Q: What surface does this antibody Fv cover?

A: A patch of helices and neighbouring strands on a PadR N-terminal domain-containing transcription regulator from the Parcubacteria group. All structures and binding outcomes here are predicted, not measured.

Q: The target sequence is MNNDHTPLTPAVFHILLALSSEERHGYDIMKQVAKDSNNSVTMGPGTLYGSIKRMIDSGLITEVGTKLGENNKERIYYRLTAKGRKQLGAEINRYSAVVKMVKKSAPQFS

The starting Fv is VH: EVQLVESGGGLVKPGGSLRLSCAASGFTFGLYIDHWVRQAPGKGLEWVSSIYPFSGNAYYADSVKGRFTISRDNSGNSLFLQMNSLRVEDTAVYYCARQYVYIDDDDDSEYFENWGQGTLVTVSS VL: QSVLTQTPSASGTPGQRVTISCSGSRSNIGESAVYWFQQFPGAAPQLLIYRDDERASGVPARFSGSKSDTSASLAISGLRSEDEAHYYCAAKESSTNALVFGGGTKVTVL

Co-folded model of the target and the binder:
């Protein structure tokens, strides 16, 4: 799906970001994405798991197995791969470059 | 009306191969881990293999590693177990079972209730 | 040899209480949900208890499950002749993602 030359969609970027600090199950990812984006990126379970499947297929994240979640429910947890961490870092650098450009070329937006 | 139906069992000589199938029907949307579990005559249940949704990550009992391969088709409606280099101690009834995995906090359903009827594999000279 | 250790047999007369034990470790019973299965002769196993102590649909209230630390128990109160069966505990082994079963307990109604 994604490679080093293709920008990440907002959903993919925020899922990688949510997993950058710890392994999370899908519902926890969904909540963290909303929190990290101040609700500008939100998704329902279908959209979330569709994105998770595509990101696994692309090698960005992996299924870790099950762990007990809230209310003693077994849930599947996910983690970034090395490729996922690399692509997250590249996207952060791309945003940083845009912000630097705006400060120089179009300061009325900074 | 969920159902799991195994097929493909039979008599095979040591060193032979056999492919088991498990047809799943009536399941609603959800995340499922599928398992093969076997039971030798007069013995208890022994886990054989599991396959996870999406990635197809597969896990195997030590007794079958390198000889058995679990797989599932893209629809999730067919589960398979390829059994190679069969041994007499592989003789058992083989069950498929489907485990629901919780998606969100509001989900009250779920559990390991979905087993097939089993298919007999006999490995004998 | 089973990873989970169950009492091999238990018996009682109708109306009595029978308790089945299942001993494991932190990496299985301690960290994962415990399941109990009932198996009648010639039939596939059927789920009895999930999430340590929740009864599956249609399971009578006389069946109860519990867990403490690394051990689990199944109790049958008011024992009936139709309860004569084999009972298996199961849990996931977190270190390997293996599903582990106990050796089974044959319950006999005298």
């Amino acid at each position: 799906m994604n490679n080093d030359h293709t920008p990440l969609t907002p959903a993919v970027f925020h899922i990688l970001l949510a997993l950058s600090s710890e392994e999370r199950h899908g519902y926890d990812i969904m909540k963290q994405v909303a929190k990290d984006s101040n609700n500008s990126v939100t998704m329902g379970p279908g959209t979330l798991y569709g994105s998770i499947k595509r990101m696994i297929d692309s090698g960005l994240i992996t299924e870790v197995g099950t762990k007990l979640g809230e209310n003693n429910k077994e849930r599947i947890y996910y983690r970034l791969t090395a490729k996922g961490r690399k692509q997250l870092g590249a996207e952060i650098n791309r945003y940083s470059a845009v912000v630097k450009m705006v400060k120089k070329s179009a300061p009325q937006f900074s | 009306e969920v159902q799991l139906v195994e097929s493909g069992g039979g008599l095979v000589k040591p060193g032979g191969s056999l492919r088991l199938s498990c047809a799943a029907s009536g399941f609603t949307f959800g995340l499922y881990i599928d398992h093969w579990v076997r039971q030798a005559p007069g013995k208890g249940l022994e886990w054989v293999s599991s396959i996870y949704p999406f990635s197809g990550n597969a896990y195997y009992a030590d007794s079958v590693k390198g000889r058995f391969t679990i797989s599932r088709d893209n629809s999730g409606n067919s589960l398979f177990l390829q059994m190679n280099s069969l041994r007499v101690e592989d003789t058992a009834v083989y069950y498929c079972a489907r485990q629901y995995v919780y998606i969100d906090d509001d989900d009250d359903s779920e559990y390991f209730e979905n087993w097939g009827q089993g298919t007999l594999v006999t490995v004998s000279s | 040899q089973s990873v989970l250790t169950q009492t091999p047999s238990a018996s009682g007369t109708p109306g009595q209480r029978v308790t089945i034990s299942c001993s494991g470790s932190r990496s299985n019973i301690g960290e994962s949900a415990v399941y109990w299965f009932q198996q009648f002769p010639g039939a596939a196993p059927q789920l009895l208890i999930y999430r340590d102590d929740e009864r599956a649909s249609g399971v009578p209230a006389r069946f109860s499950g519990s867990k403490s630390d690394t051990s689990a128990s199944l109790a049958i109160s008011g024992l009936r002749s139709e309860d004569e069966a084999h009972y298996y505990c199961a849990a996931k082994e977190s270190s390997t993602n293996a599903l582990v079963f106990g050796g089974g307990t044959k319950v006999t109604v005298l």

How are residues named?

A: Numbering is sequential along each chain. Antibody residues carry VH or VL; the rest are the target's. The reference is the best design so far, initially the starting Fv.

Q: VH I103T changes a CDR-H3 residue that rests on Tyr49 and hydrogen-bonds to Arg75 through its backbone. Is predicted binding tighter, looser or the same?

A: About the same, so the reference stays. Threonine still meets Tyr49, and the backbone bond switches to that residue, perhaps an even trade.

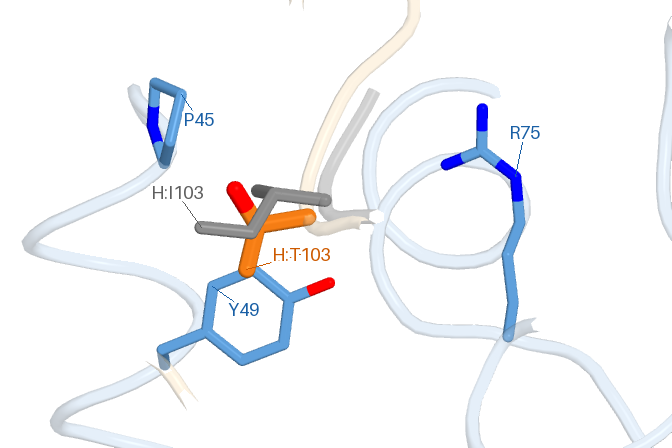
VH I103T near Pro45, Tyr49 and Arg75, with the old side chain gray, the new one orange and target residues blue. In every panel, a dashed line is a polar contact in that particular model; only those that persist from model to model count as bonds in the text.

Q: In VH S55D+Y102H+D107M with VL A33S, the original residues touch Glu63, the Lys73–Arg75 stretch, Lys73 and Glu74, respectively. Beneficial, detrimental or neutral in the prediction?

A: Strongly detrimental, with no reliable binding arrangement. Aspartate beside Glu63 might be repelled, but no single mutation can be blamed.

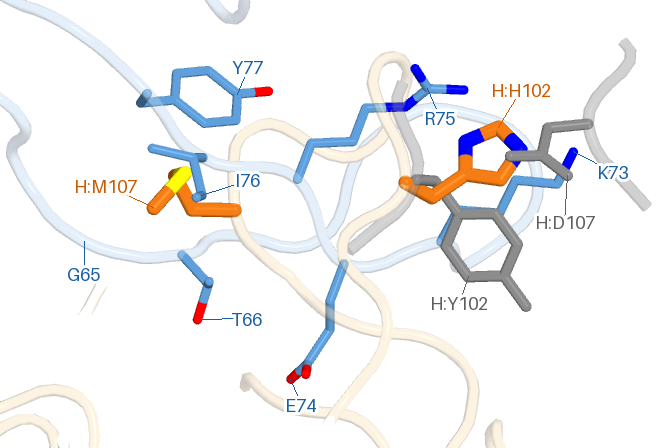
VH Y102H+D107M overlaid on the earlier pose, near Lys73, Glu74 and Arg75.

Q: VH Tyr102 lies against Lys73 and Arg75 and pairs backbones with Glu74. Is VH Y102W a predicted gain, loss or neutral?

A: Neutral. The backbone pairing goes, but tryptophan covers both basic residues, suggesting that another large ring can serve.

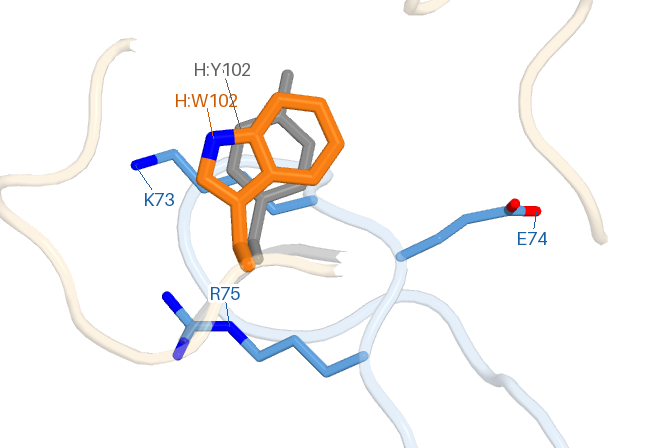
VH Y102W beside Lys73, Glu74 and Arg75.

Q: VH N57D alters a CDR-H2 residue that hydrogen-bonds to Glu63's backbone. What is the computed verdict?

A: Looser. Aspartate only grazes Thr62 and Glu63. It lacks asparagine's donor group, and its charge probably suits the glutamate poorly.

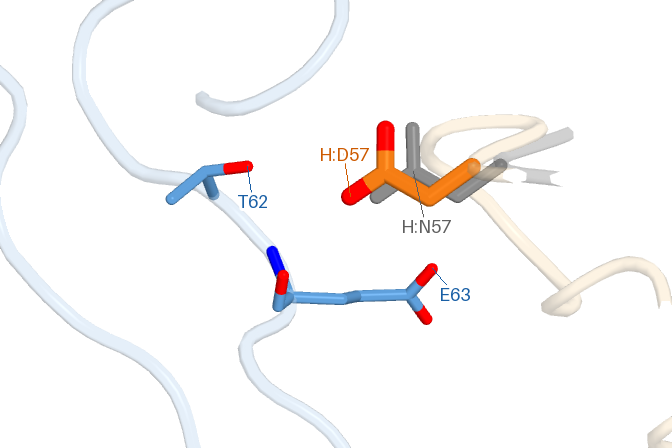
VH N57D beside Thr62 and Glu63.

Q: Consider VH Y102T+D104E+D105V with VL K92D. The VH residues engage Tyr27 and Lys73–Arg75, including a salt bridge from VH Asp105 to Arg75, while VL Lys92 bonds to Thr66. Which label is predicted?

A: Highly detrimental, and the pose becomes uncertain. Losing the ring and salt bridge may both matter, though their effects are inseparable.

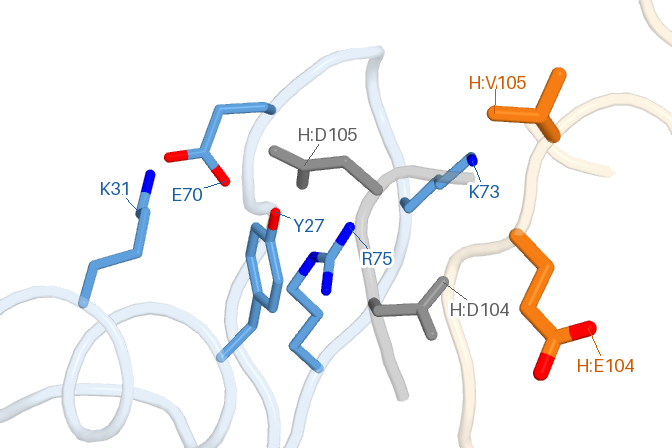
VH D104E+D105V overlaid on the earlier pose, near Tyr27, Lys73 and Arg75.

Q: VH F54H replaces a CDR-H2 ring nestled against Tyr49, Ile52, Lys53 and Ile56. Expected gain, loss or neutral?

A: Neutral. The more polar histidine leaves both isoleucines but keeps Tyr49 and Lys53. Its new backbone bond to Glu63, and a salt bridge from VH Asp108 to Lys73, may compensate.

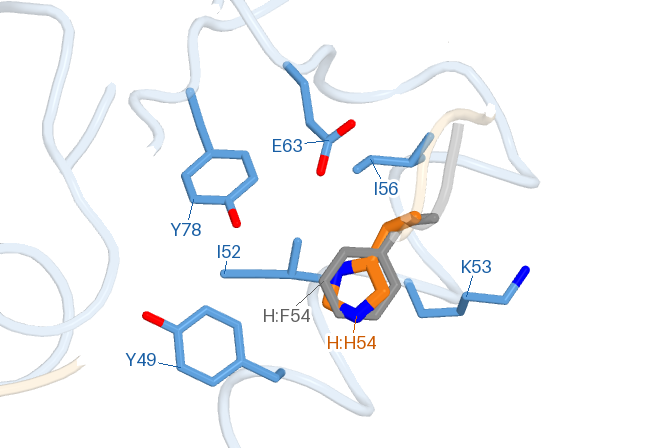
VH F54H among Tyr49, Ile52, Lys53, Ile56 and Glu63.

Q: VH E113F changes a CDR-H3 residue with no lasting target contact. Tighter, looser or the same?

A: Predicted tighter, making this the reference. Phenylalanine makes no lasting contact either. Elsewhere, VH Asn57 bonds to Glu63 and VL Arg51 to Asn71's backbone, while VH Phe54 leaves the isoleucines. The effect is presumably indirect, perhaps through loop shape.

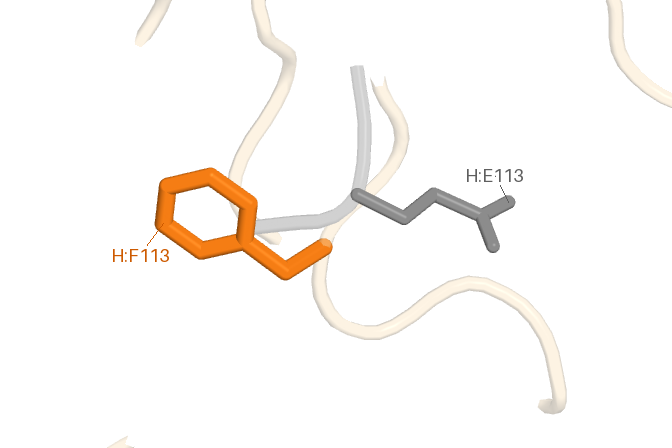
VH E113F, with no target residue close enough to draw.

Q: VL Asp52, in CDR-L2, now just brushes Asn72. How is VL D52N predicted to fare?

A: Neutral. Asparagine brushes it too, so this charge seems dispensable.

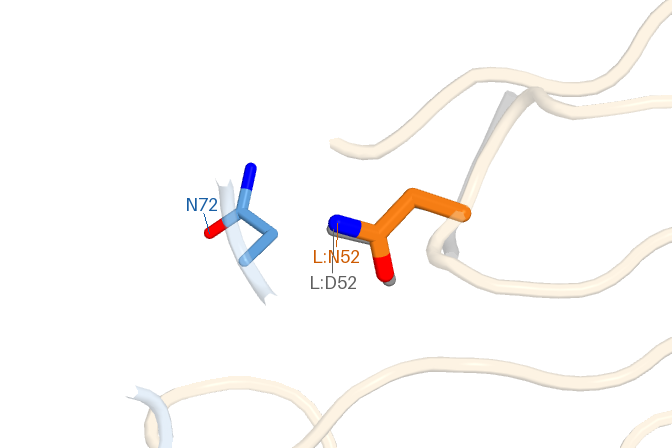
VL D52N beside Asn72.

Q: VL Ala33, in CDR-L1, sits against Glu74. Is VL A33F a modelled gain, loss or neutral?

A: A large loss, leaving no trustworthy pose. The bulky ring probably cannot fit so close to the strand.

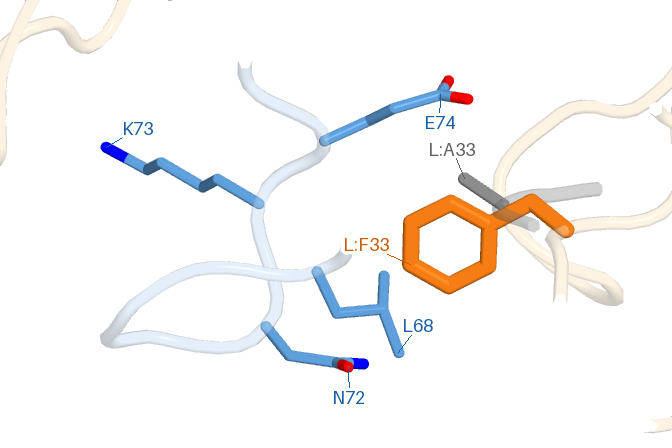
VL A33F near Leu68, Asn72, Lys73 and Glu74.

Q: VH Y102K replaces the tyrosine lying on Lys73 and Arg75. What is the predicted verdict?

A: Much looser. Lysine touches Lys73 but loses Arg75 and the Glu74 backbone pairing. Repulsion between positive charges likely compounds the ring's removal.

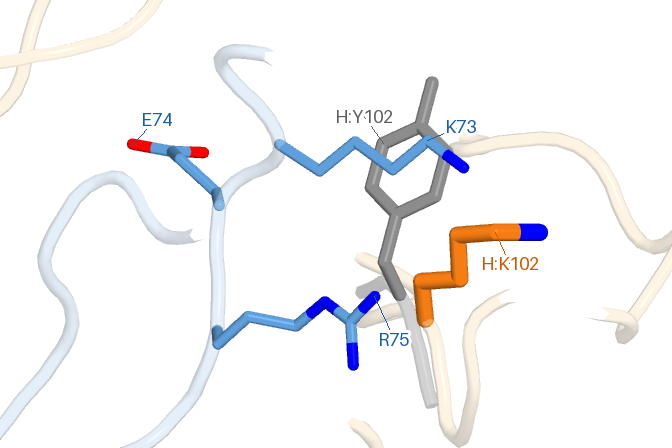
VH Y102K beside Lys73, Glu74 and Arg75.

Q: Take VH G56N with VL S32N+A33N+E54K. VL Ser32 skims Leu68 and Glu74, VL Ala33 meets Glu74, and the other two make no steady contact. Beneficial, detrimental or neutral?

A: Predicted beneficial, so all four mutations enter the reference. VL Asn33 rests on Leu68 and hydrogen-bonds to Asn72's backbone, VL Asn32 skims Leu68, and the others stay clear. The new bond is a plausible cause, but no mutation is isolated.

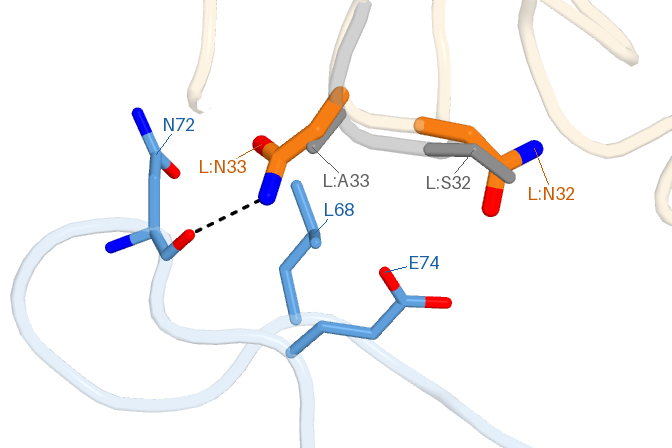
VL S32N+A33N near Leu68, Asn72 and Glu74.

Q: VH Y102G removes the side chain covering Lys73 and Arg75. Computed gain, loss or neutral?

A: A loss. Glycine offers only a backbone bond to Arg75, and the salt bridge from VH Asp107 to Lys73 disappears. The ring may help organize its neighbours.

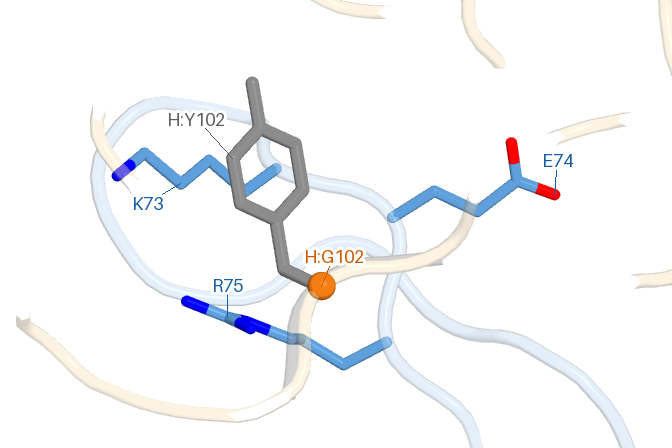
VH Y102G beside Lys73, Glu74 and Arg75.

Q: In VH L31H+N57Q+Y102R+I103L, the leucine touches Tyr49 and Ile76, the asparagine grazes Glu63, the tyrosine spans Lys73–Arg75, and the isoleucine meets Tyr49. Tighter, looser or the same?

A: Predicted far looser. VH His31 keeps only Tyr49, VH Gln57 disengages, and VH Leu103 adds Tyr27 and Tyr78. VH Arg102 makes just a backbone bond to Arg75. It echoes the lysine result, though the other mutations may contribute.

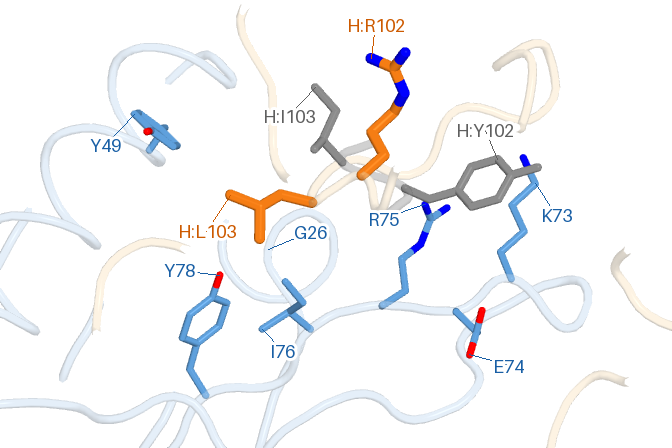
VH Y102R+I103L near Tyr49, Lys73, Arg75 and Tyr78.

Q: What label is predicted for VH N57V+D104V+D105Y with VL K92Q? The asparagine grazes Glu63, both aspartates engage Tyr27 and Arg75, and the lysine bonds to Thr66.

A: Strongly detrimental. VH Val57 still grazes Glu63 and VH Val104 adds Pro45, but VH Tyr105 loses the Arg75 salt bridge and Lys73 bond, and VL Gln92 loses the Thr66 bonds. Together, these polar losses probably outweigh the extra packing.

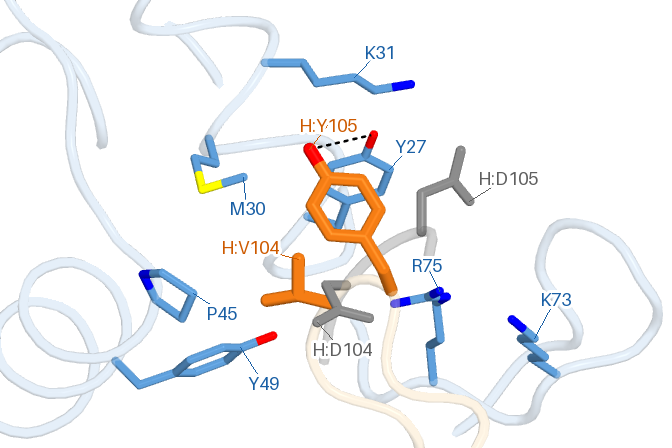
VH D104V+D105Y near Tyr27, Pro45, Lys73 and Arg75.

Q: In VH I33G+P53A+Y102L+D107S, the original residues respectively skim Thr66, rest on Ile76, span Lys73–Arg75 and form a salt bridge with Lys73. Expected gain, loss or neutral?

A: A large loss. VH Gly33 and VH Leu102 make no stable contact, VH Ala53 only grazes Ile76 and Tyr78, and VH Ser107 holds Lys73 by a backbone bond. Thinner packing overall may be responsible.

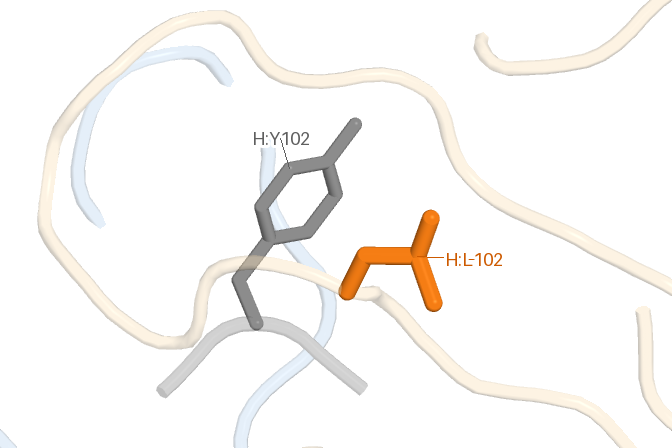
VH Y102L with the old binder overlaid on the new pose and no target residue close enough to draw.

Q: VH Phe54 currently touches Tyr49, Ile52 and Lys53. What is the modelled verdict on VH F54L?

A: Tighter, and it becomes the reference. Leucine keeps those partners, while VH Phe29 reaches Pro45 and VH Tyr52 leaves Gly65. A smaller hydrophobic side chain may seat better against the helix.

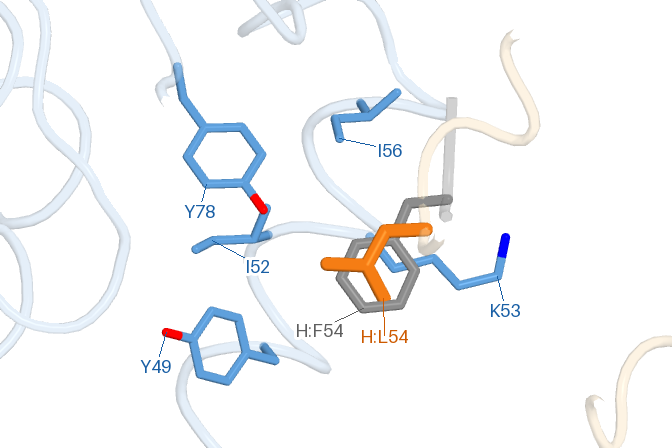
VH F54L among Tyr49, Ile52, Lys53 and Ile56.

Q: Consider VH I33A+V101I+D104S with VL Y35A. The isoleucine skims Thr66, the valine meets Arg75 and Ile76, the aspartate engages Tyr27 and Arg75, and the tyrosine hydrogen-bonds to Glu74. Beneficial, detrimental or neutral?

A: Predicted detrimental. Neither alanine holds a contact, VH Ile101 and VH Ser104 both lose Arg75, and VH Phe29 leaves Pro45 and Gly46. A reduced hold on the strand is a likely cause, without one clear culprit.

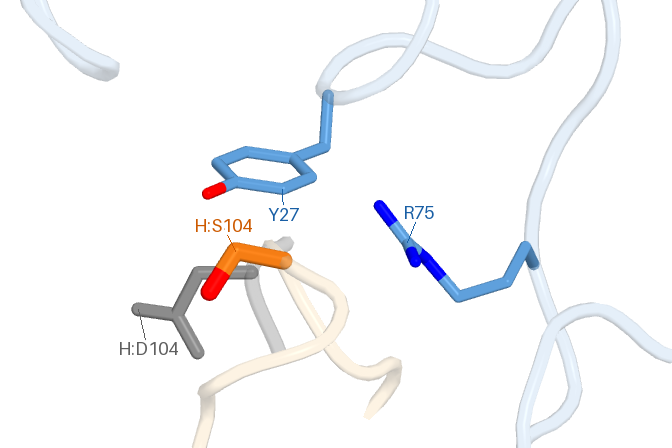
VH D104S beside Tyr27 and Arg75.

Q: Which design is best overall?

A: The one combining VH F54L+G56N+E113F with VL S32N+A33N+E54K. It is predicted to bind far better than the start, with a confidently modelled interface.

Its sequence is VH: EVQLVESGGGLVKPGGSLRLSCAASGFTFGLYIDHWVRQAPGKGLEWVSSIYPLSNNAYYADSVKGRFTISRDNSGNSLFLQMNSLRVEDTAVYYCARQYVYIDDDDDSEYFFNWGQGTLVTVSS VL: QSVLTQTPSASGTPGQRVTISCSGSRSNIGENNVYWFQQFPGAAPQLLIYRDDKRASGVPARFSGSKSDTSASLAISGLRSEDEAHYYCAAKESSTNALVFGGGTKVTVL

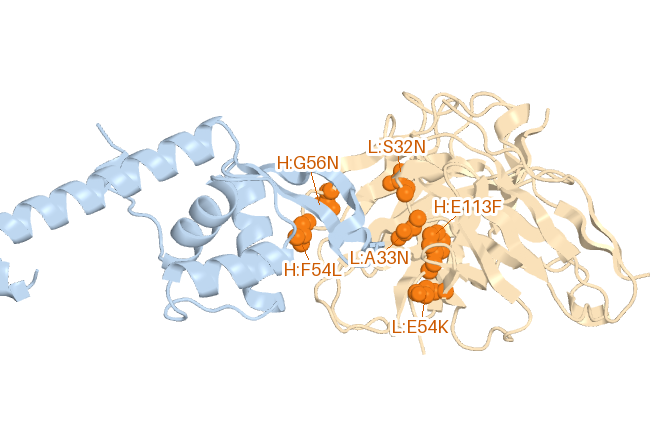
The final complex, with the target pale blue, the binder pale orange and mutated side chains as orange spheres.

Q: What does this target want from a binder?

A: The predictions favor a close hold on the Lys73–Ile76 strand, with a large aromatic at VH 102, an acidic VH Asp105 opposite Arg75, and hydrogen bonds to Glu74 from VH Gln99 and VL Tyr35. On the helix around Tyr49, they favor hydrophobic packing from VH Leu31, VH Ile103 and especially leucine at VH 54, though threonine is tolerated at VH 103.

Around the edges, the favored design has neutral polar groups at VH 55 and 57 for Glu63, VL Lys92 for Thr66, and a compact polar residue at VL 33. Support for several of these comes only from contacts or combined mutations. Phenylalanine at VH 113 appears to help without touching the target.

The predictions disfavor positive charge or glycine at VH 102, an acid facing Glu63, and a bulky ring at VL 33.